# A nanobody interface with prefoldin subunit 6

The target is prefoldin subunit 6 from Mesangiospermae: MAASPALRELQHDLETQTNAFSKIQKDIAKNHQVRKQYTIQLGENELVLKELNILNEDANVYKLIGPVLVKQDLAEARANVRKRIEYISVELKRLEGTLQDLEDKQNSKREAVSDTLLPSSYH

The starting nanobody, numbered sequentially rather than by an antibody scheme, is: QLQLVESGGGLVQAGGSLRLSCTASGSVFSMGWFRQGPGKEREFVAYIDLLDDLIYYADSVKGRFTISRDNAKNTLYLQMNSLKSEDTAVYYCAAEDMAGFDKYVWGKGTRVTVSS

Here is the predicted structure of the unmutated complex.
């Protein structure tokens, strides 16, 4: 038994809105995981910089490249870690903006799905 | 997930030259080359930090091998000149993933054989 054209259109609209909402939720979750990873990396690099800054100028500093330690100039090591911190900080700010945009879209889609299920005009 | 694809390996006579390529599928902090000869442990060859462009070479290859890159293609090259039989190995590309899930990602390797 086929549903009326109006009911069929409503069911299609609901499916479309629900799929769009689900995609936004997946994108939000993905971006939160990336933010978590960048936050961990930022903290690790900040600790490394703190340790490098208390070393004597004569200290031997090594960089771990895969399984191999490579001697590194102390001034170059400090500069490199500062560049990593700066890069990660900029990426975190950009990611926060992306998350805000996705959360705004999620709220708009949540209201659209809710209106489809419980139209305000049913009174 | 970051992936690395090496190419350029082959058979070459001692004194000859060969150029290896490694293309990364995503953004990386650094890239480099390692090699593993028959019955030996994997050893460092050459490495570049892509934020400050500092390049490091193993002593055994200094003056003979040169790293270069093409940022538009996200590709690292290793130009190997004056090849010796002791350069025979599987050469692996490695990279430090900016997204941070794994600290280092490795390619499958490309075989280089230097014959006398």
């Amino acid at each position: 038994m086929a549903a009326s054209p109006a009911l069929r259109e409503l069911q299609h609209d609901l499916e479309t809105q629900t799929n769009a909402f689900s995609k936004i939720q997946k994108d939000i979750a993905k971006n939160h995981q990336v933010r978590k990873q960048y936050t961990i990396q930022l903290g690790e690099n900040e600790l490394v910089l703190k340790e490098l800054n208390i070393l004597n100028e004569d200290a031997n500093v090594y960089k771990l490249i895969g399984p191999v330690l490579v001697k590194q100039d102390l001034a170059e090591a400090r500069a490199n870690v500062r560049k990593r911190i700066e890069y990660i900080s900029v990426e975190l700010k950009r990611l926060e903006g992306t998350l805000q945009d996705l959360e705004d879209k999620q709220n708009s889609k949540r209201e659209a799905v809710s209106d489809t299920l419980l139209p305000s005009s049913y009174h | 997930q970051l992936q690395l694809v090496e190419s350029g390996g082959g058979l070459v006579q001692a004194g000859g030259s060969l150029r290896l390529s490694c293309t990364a599928s995503g953004s990386v902090f650094s890239m480099g080359w390692f090699r593993q000869g028959p019955g030996k442990e994997r050893e460092f060859v050459a490495y570049i930090d892509l934020l400050d462009d500092l390049i490091y070479y193993a002593d055994s290859v200094k003056g003979r091998f040169t790293i270069s890159r093409d940022n538009a293609k996200n590709t690292l090259y290793l130009q190997m000149n004056s090849l010796k039989s002791e350069d025979t190995a599987v050469y692996y590309c490695a990279a430090e993933d900016m997204a941070g899930f794994d600290k280092y990602v490795w390619g499958k390797g490309t075989r280089v054989t230097v014959s006398s």

All structures and binding outcomes described here come from computation, and none has been measured.

## The binding loops and the helix around target R84

Trial 1 makes the changes E96→Y + D97→N + Y104→Q in the binder's third loop, CDR3, and gives a predicted loss. In the starting design, binder E96 forms a salt bridge with target R84, D97 grazes target Q41, and Y104 rests against target I65 and G66. The variant cannot be placed reliably on the target, so its contacts are unknown and no single change can be blamed.

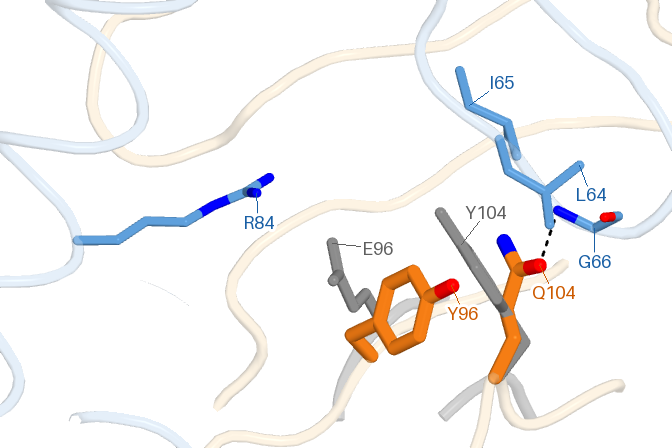
Binder changes Y104→Q and E96→Y beside target L64, I65, G66 and R84, with old side chains in gray, new ones in orange and target residues in blue. Each close-up shows one of several predicted models, with close polar atoms joined by dashes; the text goes by what most predictions agree on, which may be fewer bonds.

In trial 2, S27→R + L51→P is favored by the calculation. Binder S27 has no stable partner, whereas arginine lies along target E91 and forms a salt bridge with it, despite the nearby positive charge of target R94. At binder position 51, leucine touches target R84, while the proline ring meets K83, R84 and Y87. The backbone of binder V28 also gains a hydrogen bond to target Y87, and binder M98 reaches target Y38 and I88. Charge pairing and a stiffer loop may both contribute, and the two changes are carried forward.

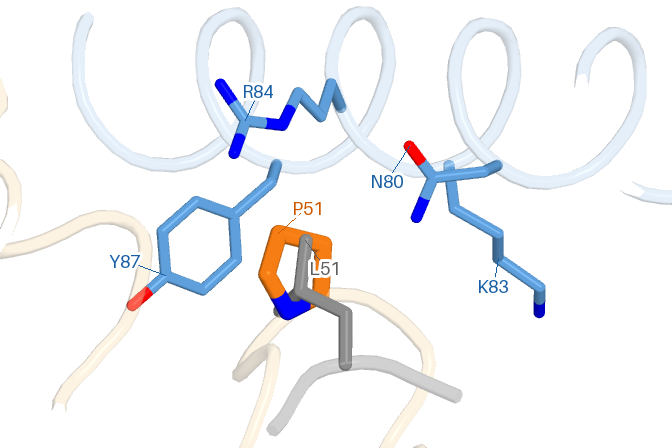
Binder L51→P with target N80, K83, R84 and Y87.

Trial 3, E96→Q, ranks far worse than the best design so far. Glutamine keeps the shape of the glutamate that pairs with target R84 but removes its charge, and no dependable binding geometry emerges. The position is evidently sensitive in this design, although that does not establish that the salt bridge itself is required.

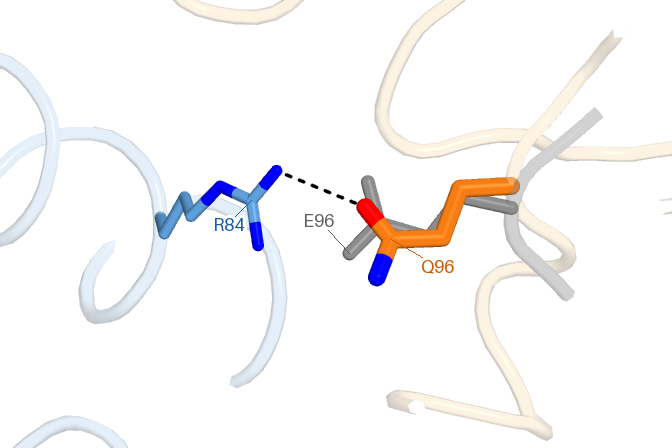
Binder E96→Q with target R84.

The change M98→L in trial 4 is expected to reduce affinity. Binder M98 spans two target helices, touching Y38 on one and Y87, I88 and E91 on the other. Leucine keeps only the two tyrosines. It is similarly hydrophobic but shorter and branched, which suggests that reach matters here.

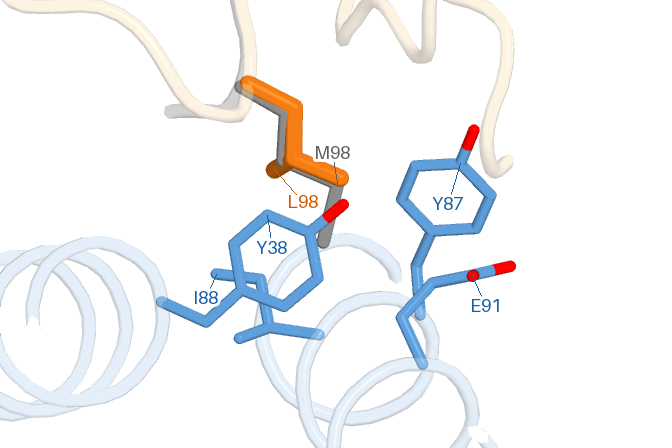
Binder M98→L among target Y38, Y87, I88 and E91.

Trial 5 combines V28→A + Y56→V + E96→D, with a large predicted loss. Beforehand, the binder's V28 backbone bonds to target Y87, its Y56 leans on target I65, and its E96 pairs with target R84. All three side chains become smaller, and the complex is too uncertain to interpret. Keeping a negative charge at position 96 is not enough to preserve the ranking.

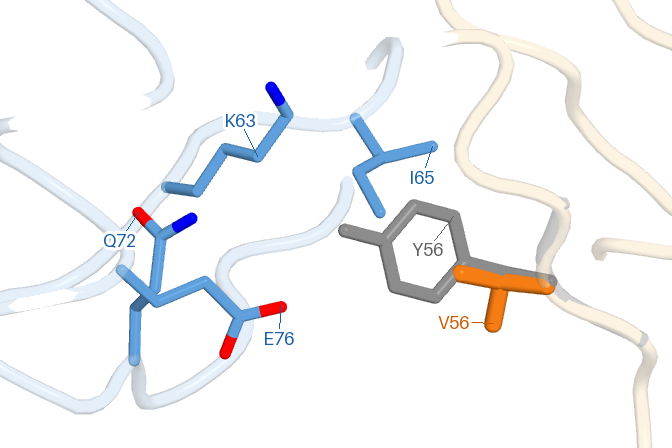
Binder Y56→V, with the variant superimposed on the earlier design's pose, near target K63, I65, Q72 and E76.

Trial 6 tests M98→V, which the calculation strongly disfavors. Like leucine, valine retains target Y38 and Y87 but gives up I88 and E91. In addition, binder P51 loses target R84 and Y87, and binder F34 loses target P67. A still shorter side chain, branched next to the backbone, appears to disturb the fit beyond its own site.

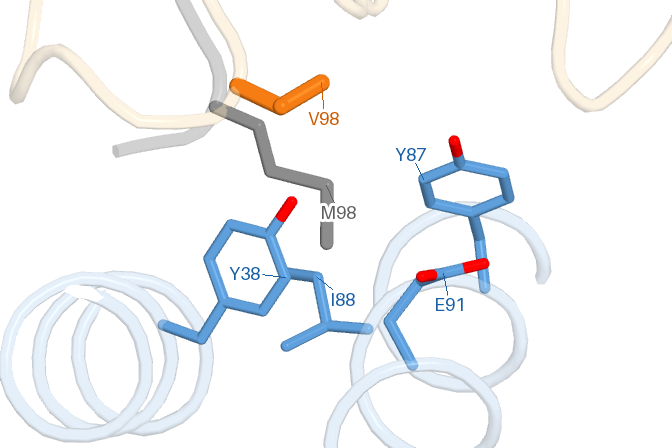
Binder M98→V among target Y38, Y87, I88 and E91.

## The target strands and the edges of the helical face

For Y47→I + A99→M, trial 7 returns a predicted loss. Binder position 47 still touches I65 on a target strand, and methionine at 99 extends alanine's contact with target Q37 to V34 and Y38. However, binder M98 loses target I88 and E91, and the bond from binder V28 to target Y87 disappears. The added bulk may displace its neighbor, though the change at 47 could also be responsible.

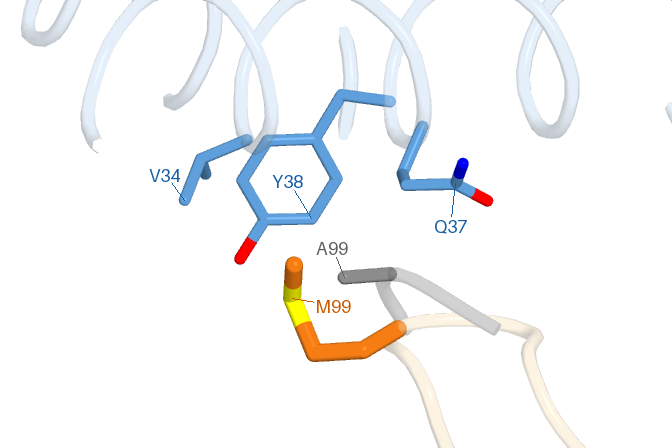
Binder A99→M beside target V34, Q37 and Y38.

Trial 8 introduces R27→I + P51→L + F101→T and ranks worse. Isoleucine at 27 lies against target Y38, Y87 and E91 but cannot form a salt bridge. Leucine at 51 keeps target K83 and R84 without reaching Y87, and threonine at 101 drops a faint contact with target Q41. The backbone bond of binder V28 is again lost. New nonpolar contact seems a poor substitute for these interactions.

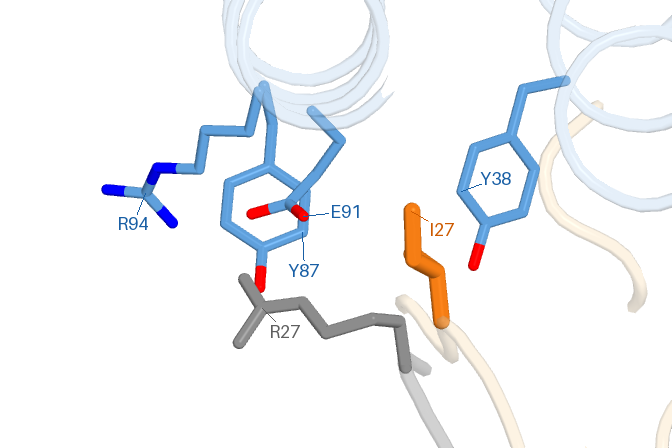
Binder R27→I with target Y38, Y87, E91 and R94.

In trial 9, D49→P + A99→S + Y104→F is expected to reduce affinity sharply. Binder D49 ordinarily forms salt bridges with target K63 and R84 and a hydrogen bond with N80, linking a strand to a helix. Binder A99 and Y104 touch target Q37 and G66, respectively. Proline cannot reproduce the aspartate's polar network, a plausible cause, but the variant has no trustworthy placement to confirm it.

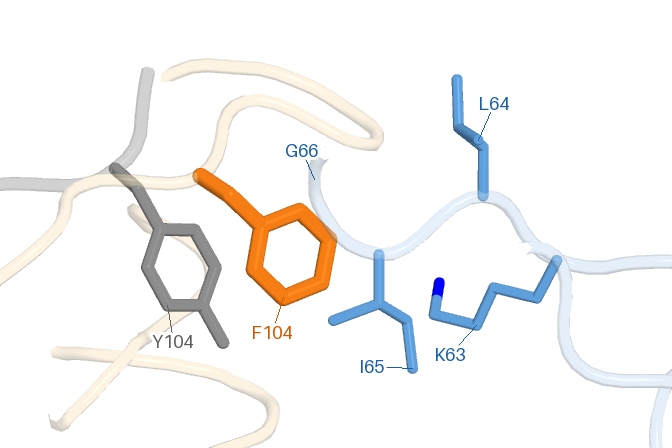
Binder Y104→F beside target K63, L64, I65 and G66.

Trial 10, G100→S, leaves predicted affinity essentially unchanged, and glycine is retained. Both residues donate or accept a backbone hydrogen bond with target Q41. Since that bond needs no side chain, a small one can apparently be added without cost or benefit.

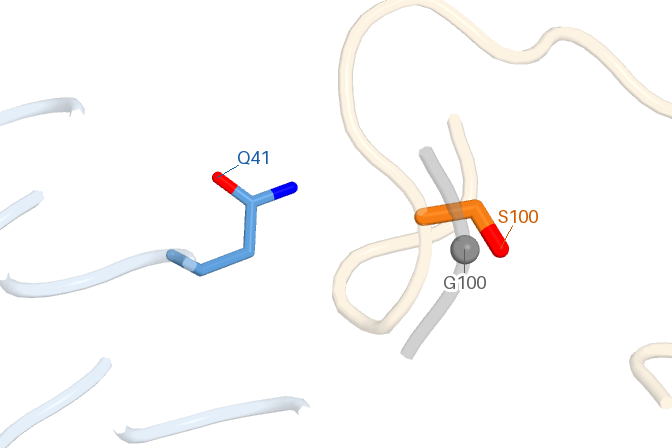
Binder G100→S with target Q41.

With F29→S + D49→E + D52→S, trial 11 ranks far worse. The ring of binder F29 sits among target Q41, R84, Y87 and I88, while binder D52 bonds to target N80 and rests against K83. The serines remove the ring and a negative charge, and glutamate lengthens the acid that serves target K63, N80 and R84. Any of these could matter, and the calculation settles on no reliable arrangement.

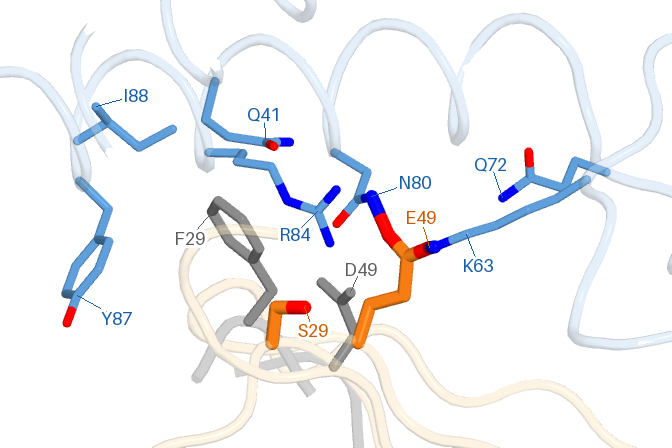
Binder D49→E and F29→S among target Q41, K63, N80, R84, Y87 and I88.

Trial 12 pairs R27→D + Y104→F and is disfavored. Aspartate at 27 loses the salt bridge to target E91, whose charge it now shares, and only brushes target Y38. The backbone bonds from binder V28 and G100 to target Y87 and Q41 also vanish. Phenylalanine at 104 keeps target G66 and adds I65, so the charge reversal is the likelier cause, although it is not tested alone.

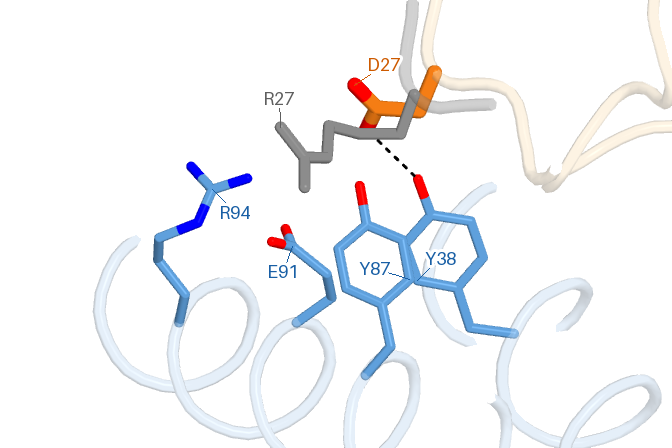
Binder R27→D with target Y38, Y87, E91 and R94.

The changes Y47→V + M98→F in trial 13 bring a predicted loss. Their direct contacts do not explain it, since valine still meets target I65 and phenylalanine keeps all of methionine's partners. Elsewhere, binder R27 no longer lies snugly against target E91, and binder V28 and D49 lose their hydrogen bonds to target Y87 and N80. A rigid ring at 98 or a smaller residue at 47 may alter how the binder sits.

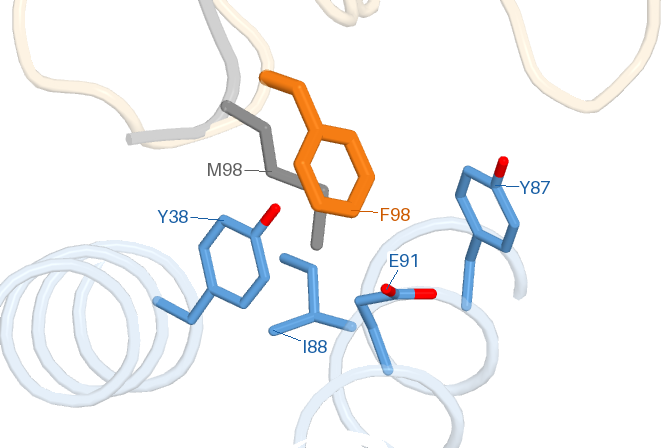
Binder M98→F among target Y38, Y87, I88 and E91.

Trial 14, P51→F + A99→T, ranks about level with the best design so far and is not carried forward. Phenylalanine covers target K83, R84 and Y87 as proline does, and threonine touches target Y38 in place of Q37. Binder L50 gains contact with target Y87 while binder V28 and F29 lose theirs, so the exchanges may roughly cancel.

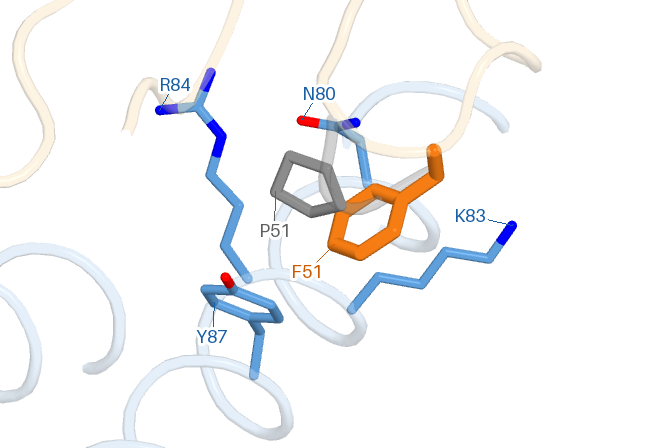
Binder P51→F with target N80, K83, R84 and Y87.

## The interface rim and the bases of the loops

Trial 15 makes L54→S + Y56→E + F101→S, which is expected to enhance affinity. Binder L54 only skims target E76 and Y56 rests on target I65, and neither replacement holds a persistent contact in this variant. Serine at 101 turns a marginal contact with target Q41 into a hydrogen bond, while binder G100 loses its bond to that residue. Binder L50 also gains target Y87. Polar residues may suit these lightly engaged positions better than bulky hydrophobic ones. All three changes are kept, with their separate contributions unknown.

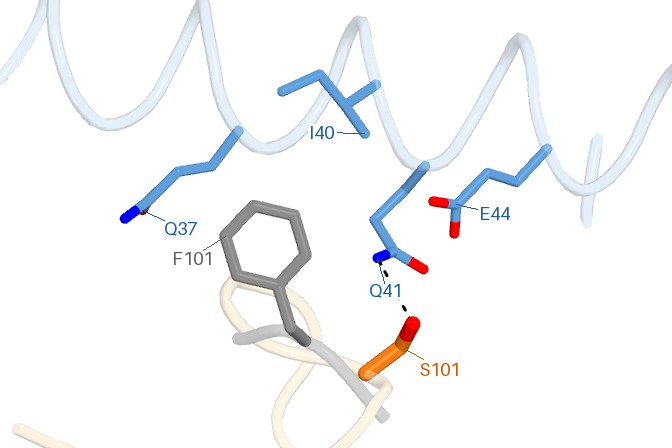
Binder F101→S near target Q37, I40, Q41 and E44.

In trial 16, V28→P produces a large predicted loss. The backbone hydrogen bond to target Y87 disappears, and proline finds no lasting partner. The binder shifts, loosening its R27 from target E91 and its F29 from target I88, and bringing its E56 near the like charge of target E76. Proline lacks an amide hydrogen and restricts the backbone, either of which could explain the disruption.

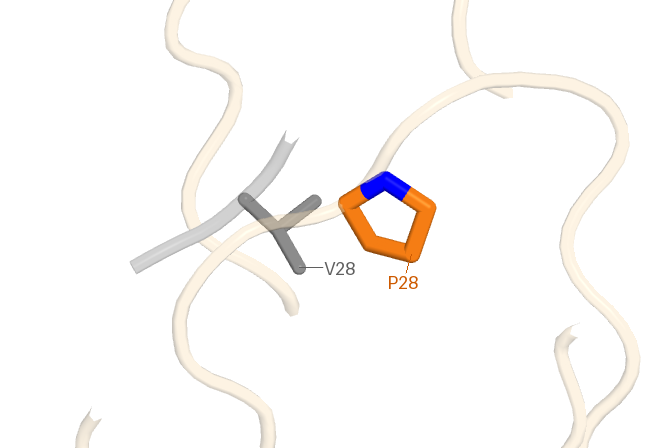
Binder V28→P, with no target residue near enough to be shown.

Trial 17, E96→R, ranks better and becomes the best design so far. The salt bridge to target R84 is lost, and arginine only grazes target L64, so the local contacts do not account for the result. Binder F44, Y47 and D49 gain close contact with target P67, G66 and K63, respectively, while losses include hydrogen bonds from binder R27 and D49 to target Y87 and N80. The binder may settle more favorably against the strands and their connecting loop. Glutamine fared badly at 96 in an earlier background, so simply removing the negative charge is an unlikely explanation.

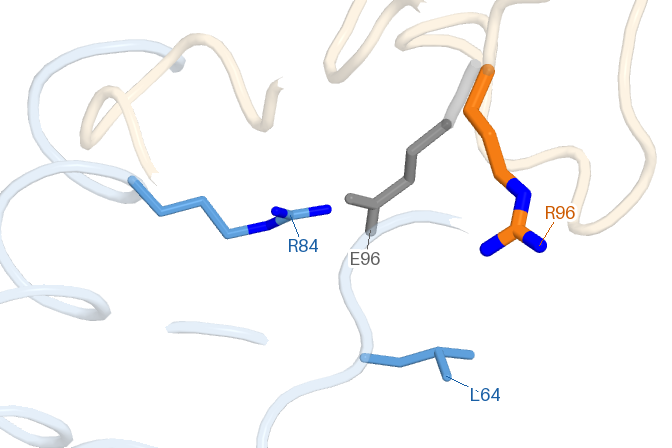
Binder E96→R with target L64 and R84.

The change Y47→F in trial 18 is neutral in the calculation, and tyrosine stays. Either ring lies against target I65 and G66, which suggests that the hydroxyl contributes little.

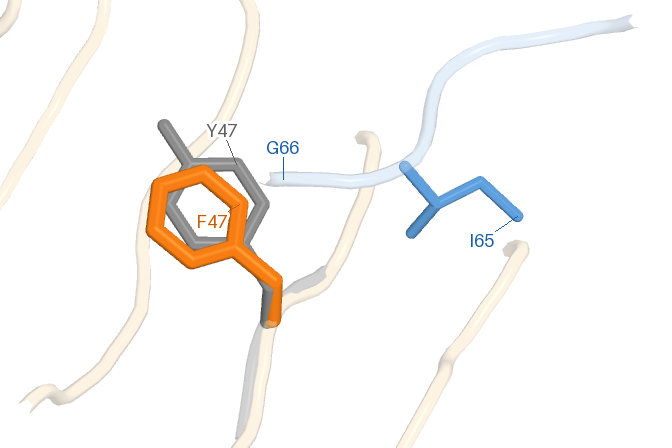
Binder Y47→F beside target I65 and G66.

## The interface as a whole

The best design overall carries S27→R + L51→P + L54→S + Y56→E + E96→R + F101→S. It ranks far better than the starting nanobody, and its interface is predicted with moderate confidence.

Its sequence is: QLQLVESGGGLVQAGGSLRLSCTASGRVFSMGWFRQGPGKEREFVAYIDLPDDSIEYADSVKGRFTISRDNAKNTLYLQMNSLKSEDTAVYYCAARDMAGSDKYVWGKGTRVTVSS

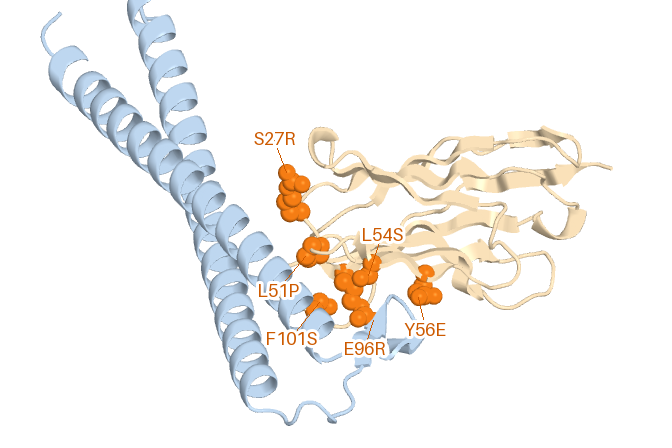
The final complex, with the target in pale blue, the binder in pale orange and side chains that differ from the start as orange spheres.

On the target's helices, the predictions favor a hydrophobic center bordered by complementary charges. Binder F29 supplies an aromatic ring beside target Y87 and I88, and the long, flexible M98 spans target Y38, Y87, I88 and E91. Around them, binder R27 pairs with target E91, and the acidic binder residues D49 and D52 together engage target K63, N80, K83 and R84. Binder position 28 is best left able to bond through its backbone to target Y87, and either proline or phenylalanine appears acceptable at 51.

Along the target's strands and loop, the favored design sets binder F44 and Y47 against target I65 to V68, with phenylalanine serving equally at 47. Polar residues at binder positions 54, 56 and 101 are favored as a group, and in the final model S54 touches target I65 while E56 lies across I65, V68 and V70. Arginine is preferred to glutamate at binder position 96 in this background, for reasons the contacts leave open.

The clearest changes to avoid in the binder are proline at 28, shorter branched residues at 98 and, in the background tested, glutamine at 96. Combinations that replace R27, F29 or D49, or remove the ring at 47, are also predicted to weaken binding, although those effects are not isolated.